# Nanobody substitutions against an SH3 domain-containing protein

The target is an SH3 domain-containing protein from Agathobaculum desmolans.

Target sequence: MIQHYYPPAPPLTATVDTDGGAVPLRRTPDISAPVTAHAADGEALTVLNRSAGWLHVCSCGRDGYIPTDFIVLNY

Starting nanobody, numbered sequentially along the chain: QVQLQESGGGLVQAGGSLRLSCAASGRYSSNLDMGWYRQAPGKERELVATITFGGIINYADSVRGRFTIARDNAKNTVYLQMNSLNPEDTAVYYCNAIRYVGGGIFELDYWGQGTQVTVSS

Computed backbone of the complex, before any changes:
Amino acid sequence: MIQHYYPPAPPLTATVDTDGGAVPLRRTPDISAPVTAHAADGEALTVLNRSAGWLHVCSCGRDGYIPTDFIVLNY
Amino acid sequence: QVQLQESGGGLVQAGGSLRLSCAASGRYSSNLDMGWYRQAPGKERELVATITFGGIINYADSVRGRFTIARDNAKNTVYLQMNSLNPEDTAVYYCNAIRYVGGGIFELDYWGQGTQVTVSS
């Protein structure tokens, strides 16, 4: 068997960092886009990709875009 | 930091009335747009009524004519007068406040813990 066995890298995550306010997640990376969910202060989000000024994220089976202004990336 | 405290929920018979209150407190608790949402078991949270800081009001169609939202800006408190209640109004009612940040570009949403309203037939 020639399979290289690596532990998977942990997914990149982000933590919502506000003063207690929840941040709307939007369907597209646009402040006018429909809101699909809200992310609570302190919530851990899985980062799916980056788009200038926004992260595409998911949590609990929901996904959407969040402005990078409200997150801290977890390394 | 905005903290929201709901009160006024309870059990009421169909055709009855309740008045909900939500007091906002904390560092950024003035000048908020505020509103009421509700969530019945197994359903998604839905808008009931909103009132802007400037007094512009919106109602869900299902409550128009029966519910009245009002605010007392001196107390940072919003009220929901609920009349002609029917069993389909049974839900947890949540207070919501919206704070605009980043020069008004972004919204932050604040939610209370909810107050149960149960309408018996």

Every structure and binding outcome here is computed; none is measured.

## CDR3 and the target surface from Asp19 to Phe70

Trial 1. What follows from changing the binder's Arg99 to Phe, Ile105 to Tyr and Leu108 to Ile?

Prediction: Binding is expected to suffer badly, so the start remains the working design. Arg99 forms a salt bridge with target Asp19, Ile105 rests on target Ile31, and Leu108 lies against target Thr18, Gly21 and Phe70. The variant has no reliable pose. Phenylalanine cannot pair with an acid, which may contribute.

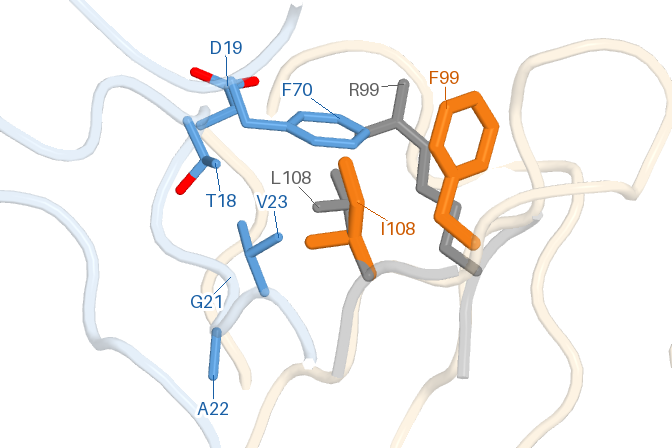
Leu108 to Ile and Arg99 to Phe near target Asp19 and Phe70, with old side chains gray, new ones orange and target residues blue. Throughout, dashed lines are the polar contacts of just the one model drawn; some don't hold up in repeat predictions, and the text doesn't count them.

Trial 2. How does the binder fare with Asp109 to Ile and Tyr110 to Asn?

Prediction: The pair is predicted to weaken binding greatly. Asp109 makes a backbone-to-backbone hydrogen bond with target Ala22 and touches target His38. Tyr110 hydrogen-bonds to target Asp19 and covers Gly20 and Gly21. The variant's placement is uncertain, perhaps because asparagine cannot replace a broad ring lying over exposed glycine backbone.

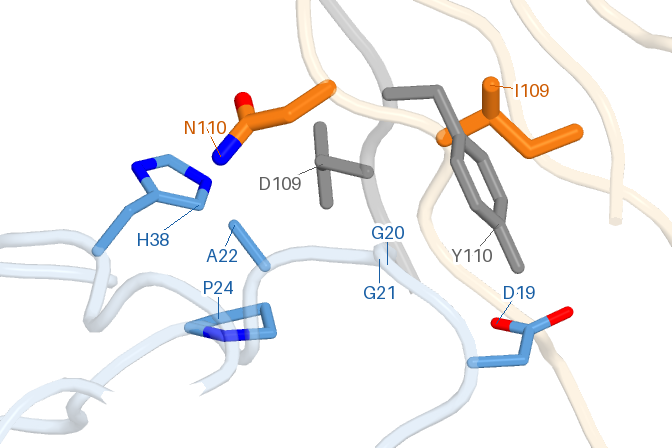
Tyr110 to Asn and Asp109 to Ile, overlaid on the earlier pose near target Asp19, Ala22 and His38.

Trial 3. What about the binder's Phe106 to Met with Asp109 to Met?

Prediction: These are expected to hurt, though less severely. Phe106 sits against target Ile31, Pro67, Asp69 and Phe70, while Asp109 pairs with target Ala22. No dependable pose emerges with the flexible methionines, so the loss cannot be traced to either.

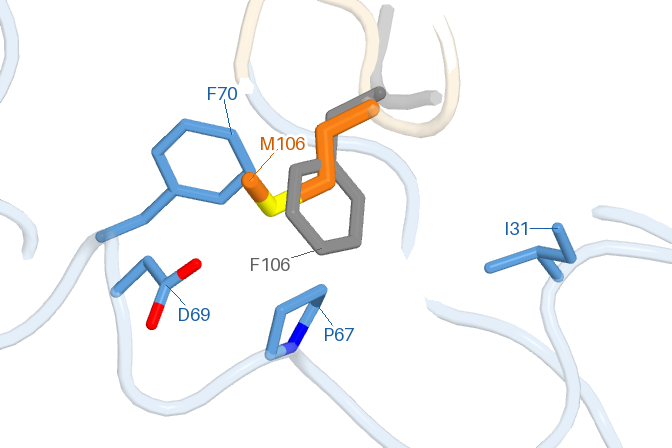
Phe106 to Met beside target Ile31, Pro67, Asp69 and Phe70.

Trial 4. What is the effect of the binder's Glu107 to Tyr and Asp109 to Val?

Prediction: Together they are predicted to strengthen binding, and this becomes the working design. Glu107 only grazes target Ala22, Pro24 and Arg26, whereas Tyr107 packs against Pro24. Val109 keeps the backbone bond to target Ala22 but leaves His38. Aromatic rings sit well on proline, and valine favors an extended backbone, so either could help.

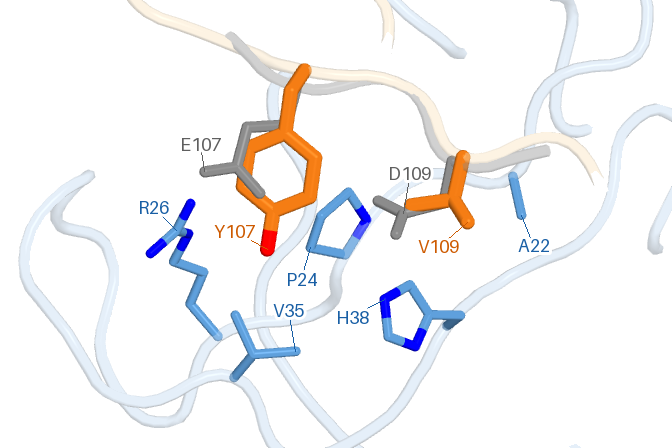
Asp109 to Val and Glu107 to Tyr near target Ala22, Pro24 and His38.

Trial 5. How do the binder's Phe106 to Leu, Tyr107 to Gln and Val109 to Ser compare?

Prediction: They are expected to hurt a great deal. In the working design, Phe106 contacts target Ile31, Trp54, Pro67 and Phe70, Tyr107 covers target Pro24, and Val109 pairs with target Ala22. The variant cannot be placed with confidence, possibly because two neighboring rings disappear at once.

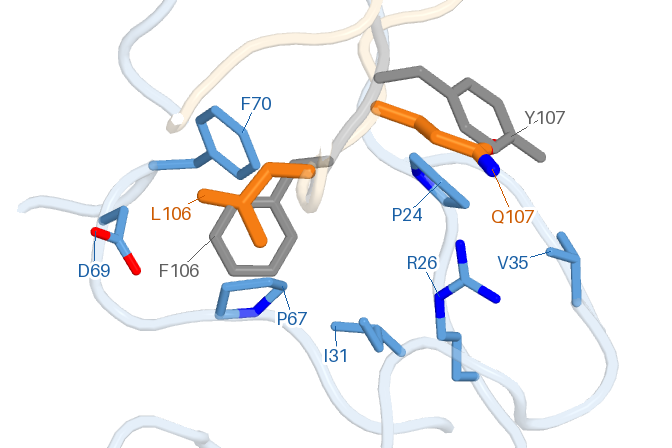
Phe106 to Leu and Tyr107 to Gln near target Pro24, Ile31 and Phe70.

Trial 6. What happens with the binder's Leu108 to Tyr and Tyr110 to Asp?

Prediction: Binding is predicted to weaken sharply, and the pose becomes doubtful. Leu108 fits among target Thr18, Gly21, Val23 and Phe70, where tyrosine may be too bulky. Asp110 would give up the ring over the target's glycines and bring a negative charge toward target Asp19.

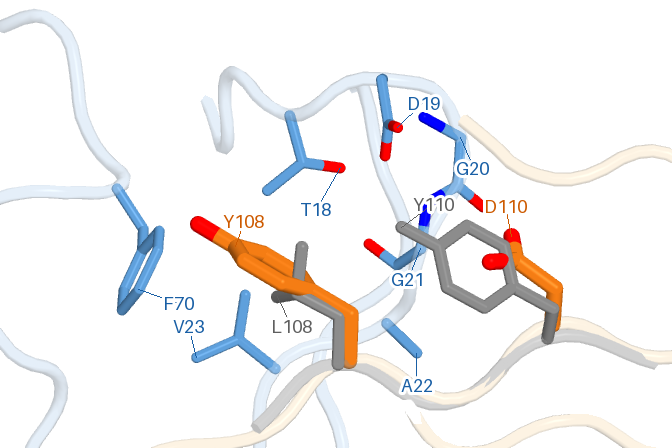
Leu108 to Tyr and Tyr110 to Asp, overlaid on the earlier pose near target Asp19, Val23 and Phe70.

Trial 7. Where do the binder's Ile105 to Pro, Tyr107 to Glu and Val109 to Asp lead?

Prediction: The set is expected to hurt heavily and yields no trustworthy pose. Two substitutions undo trial 4, removing the ring from target Pro24 and restoring an acid opposite target Ala22. Proline replaces the side chain touching target Ile31 and may also constrain the loop awkwardly.

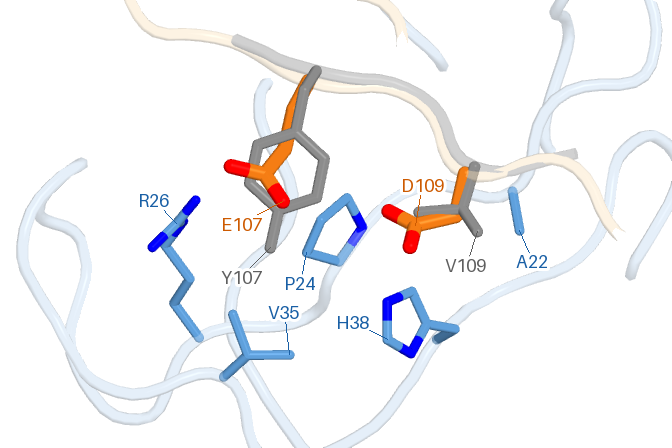
Val109 to Asp and Tyr107 to Glu near target Ala22, Pro24 and Arg26.

Trial 8. What comes of pairing the binder's Phe106 to Leu with Tyr110 to Ser?

Prediction: A large weakening of binding is predicted. The original rings occupy separate patches, Phe106 around target Pro67 and Phe70, and Tyr110 over target Asp19 to Gly21. Serine keeps a hydroxyl but probably lacks tyrosine's reach. With the pose unresolved, the two effects cannot be separated.

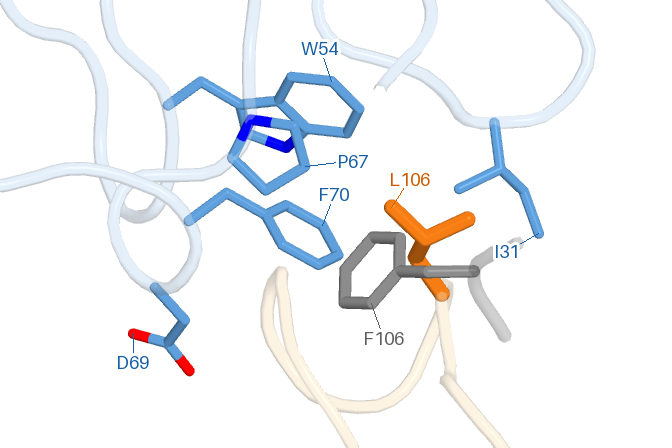
Phe106 to Leu beside target Ile31, Trp54, Pro67 and Phe70.

Trial 9. How does the binder respond to Tyr100 to His, Ile105 to Gly and Phe106 to Lys?

Prediction: The combination is expected to help and becomes the working design. Lys106 loses the contact with target Trp54 but still lies along Ile31, Pro67 and Phe70, adding a salt bridge to Asp69. Its hydrocarbon stem and charged tip plausibly suit this greasy patch with an acidic edge. Gly105 only brushes target Arg26 and Ile31, and position 100 has no stable contact before or after. No trial isolates the lysine's share.

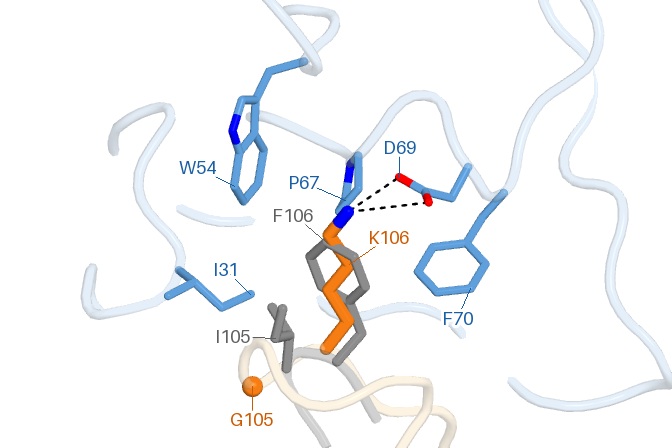
Phe106 to Lys and Ile105 to Gly near target Ile31, Asp69 and Phe70.

## CDR1, CDR2 and CDR3 around the binding site

Trial 10. What do the binder's Tyr28 to Asp and Asn31 to Asp in CDR1 do alongside Gly55 to Asp in CDR2?

Prediction: Predicted binding is essentially unchanged, and the substitutions are not kept. Tyr28 skims target Asp19, and Asp28 puts a like charge near it, with no evident net cost. Binder positions 31 and 55 have no lasting target contact in either form.

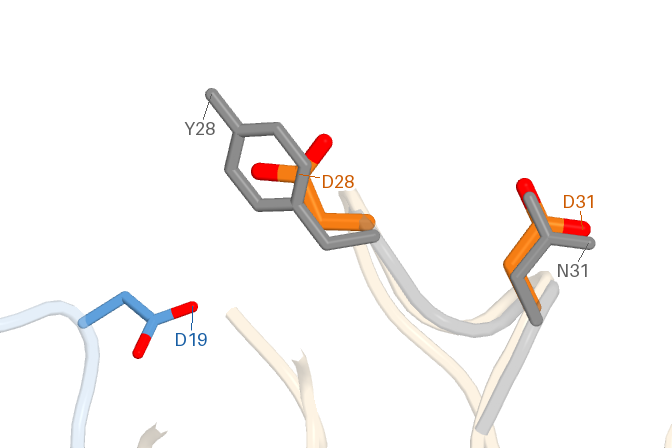
Tyr28 to Asp and Asn31 to Asp, shown with target Asp19.

Trial 11. What results from the binder's Lys106 to Leu, Tyr107 to Glu and Val109 to Pro?

Prediction: They are predicted to weaken binding greatly, leaving no credible pose. Leucine cannot keep the salt bridge to target Asp69, and glutamate offers target Pro24 no ring. Proline lacks a backbone NH, so it may disrupt the pairing with target Ala22.

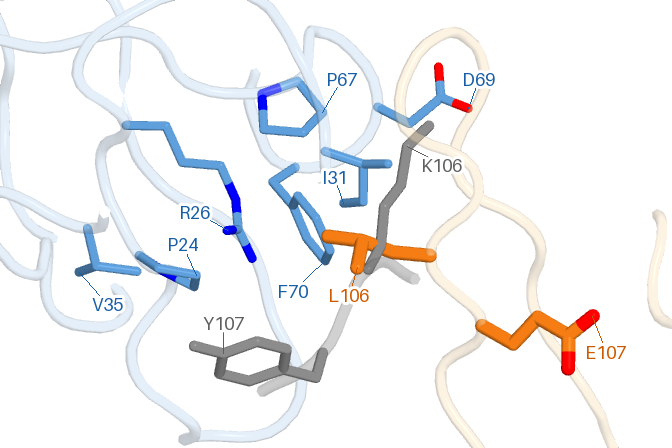
Lys106 to Leu and Tyr107 to Glu near target Pro24, Asp69 and Phe70.

Trial 12. How do the binder's Leu108 to Ile, Val109 to Tyr and Tyr110 to Gly turn out?

Prediction: The three are expected to hurt severely. This stretch packs against target Thr18 to Val23, Phe70 and His38, but the variant has no well-defined placement. Glycine removes the side chain bonded to target Asp19, and isoleucine's earlier branching may fit leucine's site poorly.

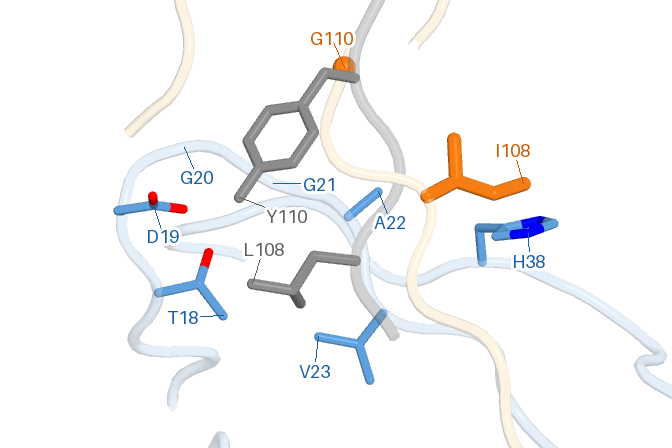
Leu108 to Ile and Tyr110 to Gly, overlaid on the earlier pose near target Asp19, Gly21 and Val23.

Trial 13. What changes with the binder's Asn31 to Asp, Phe53 to Thr and Gly103 to Asp, one in each CDR?

Prediction: Binding is predicted to strengthen, and the working design takes all three. None contacts the target consistently, before or after. Elsewhere, the binder's framework Val2 gains a backbone-to-backbone hydrogen bond with target Asp19. The effect may be indirect; the contacts do not show how it arises.

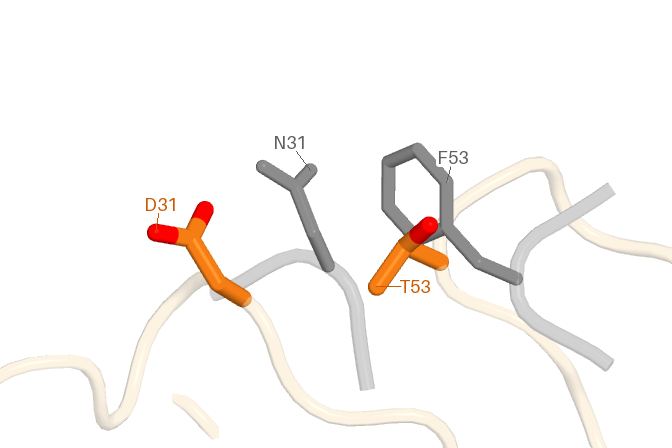
Asn31 to Asp and Phe53 to Thr, with no target residue close enough to draw.

Trial 14. On this background, what do the binder's Tyr28 to Asp and Gly55 to Asp do?

Prediction: They are expected to help, and both join the working design. Position 28 loses its faint contact with target Asp19, and position 55 still has none. The binder's Arg27 now forms a salt bridge with Asp19, and its Val2 packs against that residue. Both substitutions appeared in the neutral trial 10, which lacked Thr53 and Asp103, so their value seems to depend on context.

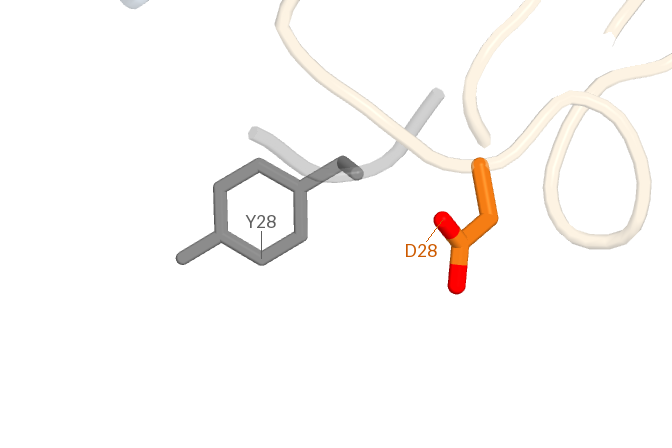
Tyr28 to Asp, with the old binder overlaid on the new pose and no target residue close enough to draw.

Trial 15. What about the binder's Arg27 to Gln, Tyr107 to Phe and Tyr110 to Arg?

Prediction: These are predicted to weaken binding substantially, with no convincing pose. Glutamine forfeits Arg27's salt bridge to target Asp19. Arg110 might pair with that acid but loses the ring over target Gly20 and Gly21. Phe107 retains a ring for target Pro24 and cannot be judged separately.

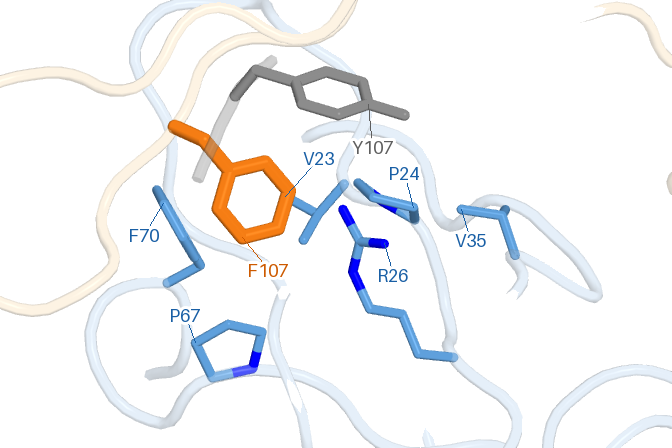
Tyr107 to Phe near target Val23, Pro24 and Arg26.

## The CDR3 tip and target Ile31

Trial 16. How does the binder do with Gly104 to Tyr, Gly105 to Leu and Lys106 to Thr?

Prediction: The set is expected to hurt considerably. Leu105 packs on target Ile31, which both glycines only grazed, while Tyr104 finds no stable contact. Thr106 keeps target Ile31 and Phe70 but loses Pro67 and the Asp69 salt bridge. Elsewhere, binder Tyr107 gains a hydrogen bond to target His38, and binder Val2 stops packing on Asp19. The gains apparently fail to offset the losses.

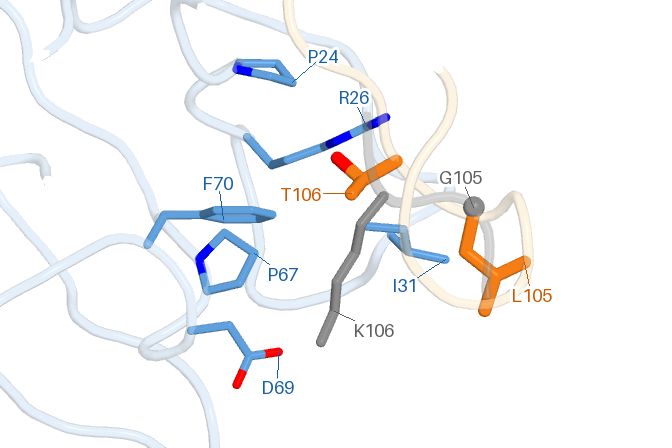
Lys106 to Thr and Gly105 to Leu near target Ile31, Pro67 and Asp69.

Trial 17. What follows from the binder's Gly105 to Ile, Lys106 to His and Leu108 to Asn?

Prediction: Binding is predicted to weaken steeply, and the pose is unreliable. Isoleucine restores bulk near target Ile31. Histidine, shorter than lysine and mostly uncharged, is a poorer partner for target Asp69. Asparagine would put a polar amide against target Val23 and Phe70, probably at a cost.

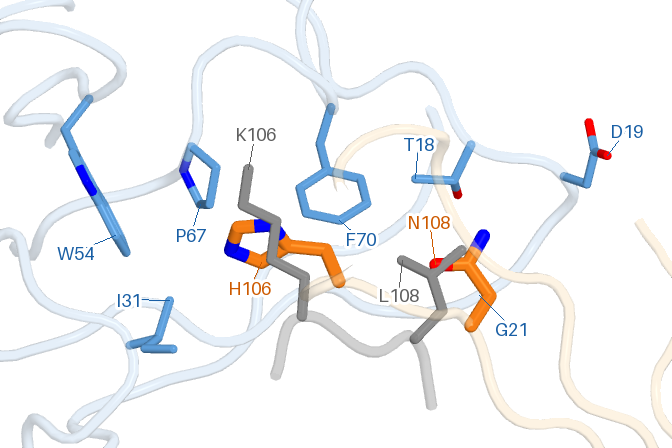
Leu108 to Asn and Lys106 to His near target Thr18, Pro67 and Phe70.

## What the target wants from a binder

The best design comes from trial 14 and carries the substitutions of trials 4, 9, 13 and 14. It is predicted to bind far more strongly than the start, with a confidently modelled interface.

Final sequence: QVQLQESGGGLVQAGGSLRLSCAASGRDSSDLDMGWYRQAPGKERELVATITTGDIINYADSVRGRFTIARDNAKNTVYLQMNSLNPEDTAVYYCNAIRHVGDGGKYLVYWGQGTQVTVSS

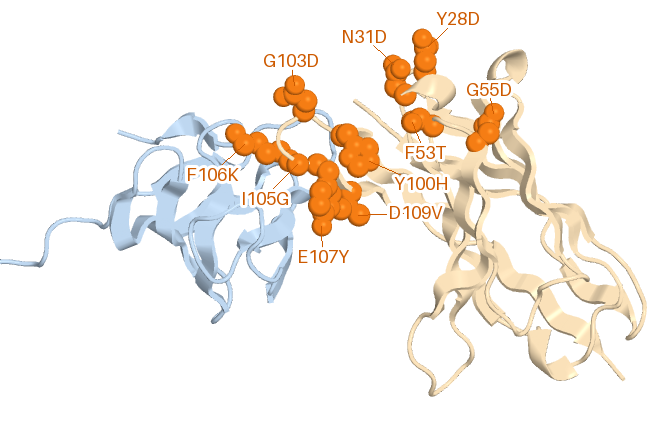
The final complex, with the target pale blue, the binder pale orange and side chains that differ from the start as orange spheres.

The predictions favor an interface carried by binder positions 106 to 110. Lysine at 106 spans the target's hydrophobic patch to reach Asp69, and tyrosine at 107 covers target Pro24. Leucine at 108 fits against target Val23 and Phe70, which binder Val101 also touches. Valine at 109 keeps the backbone pairing with target Ala22, and tyrosine at 110 covers the target's Asp19 to Gly21 loop.

They also favor surrounding target Asp19 with partners: the binder's Arg27 and Arg99, its Tyr110 and its Val2 backbone. Binder Gln1 adds a hydrogen bond to target Asp41.

The predictions argue against replacing Leu108 or Tyr110, stripping the ring from 107, or removing the positive charges facing the target's aspartates. Every such variant fares much worse, although each carries several substitutions, so the individual costs remain inferences.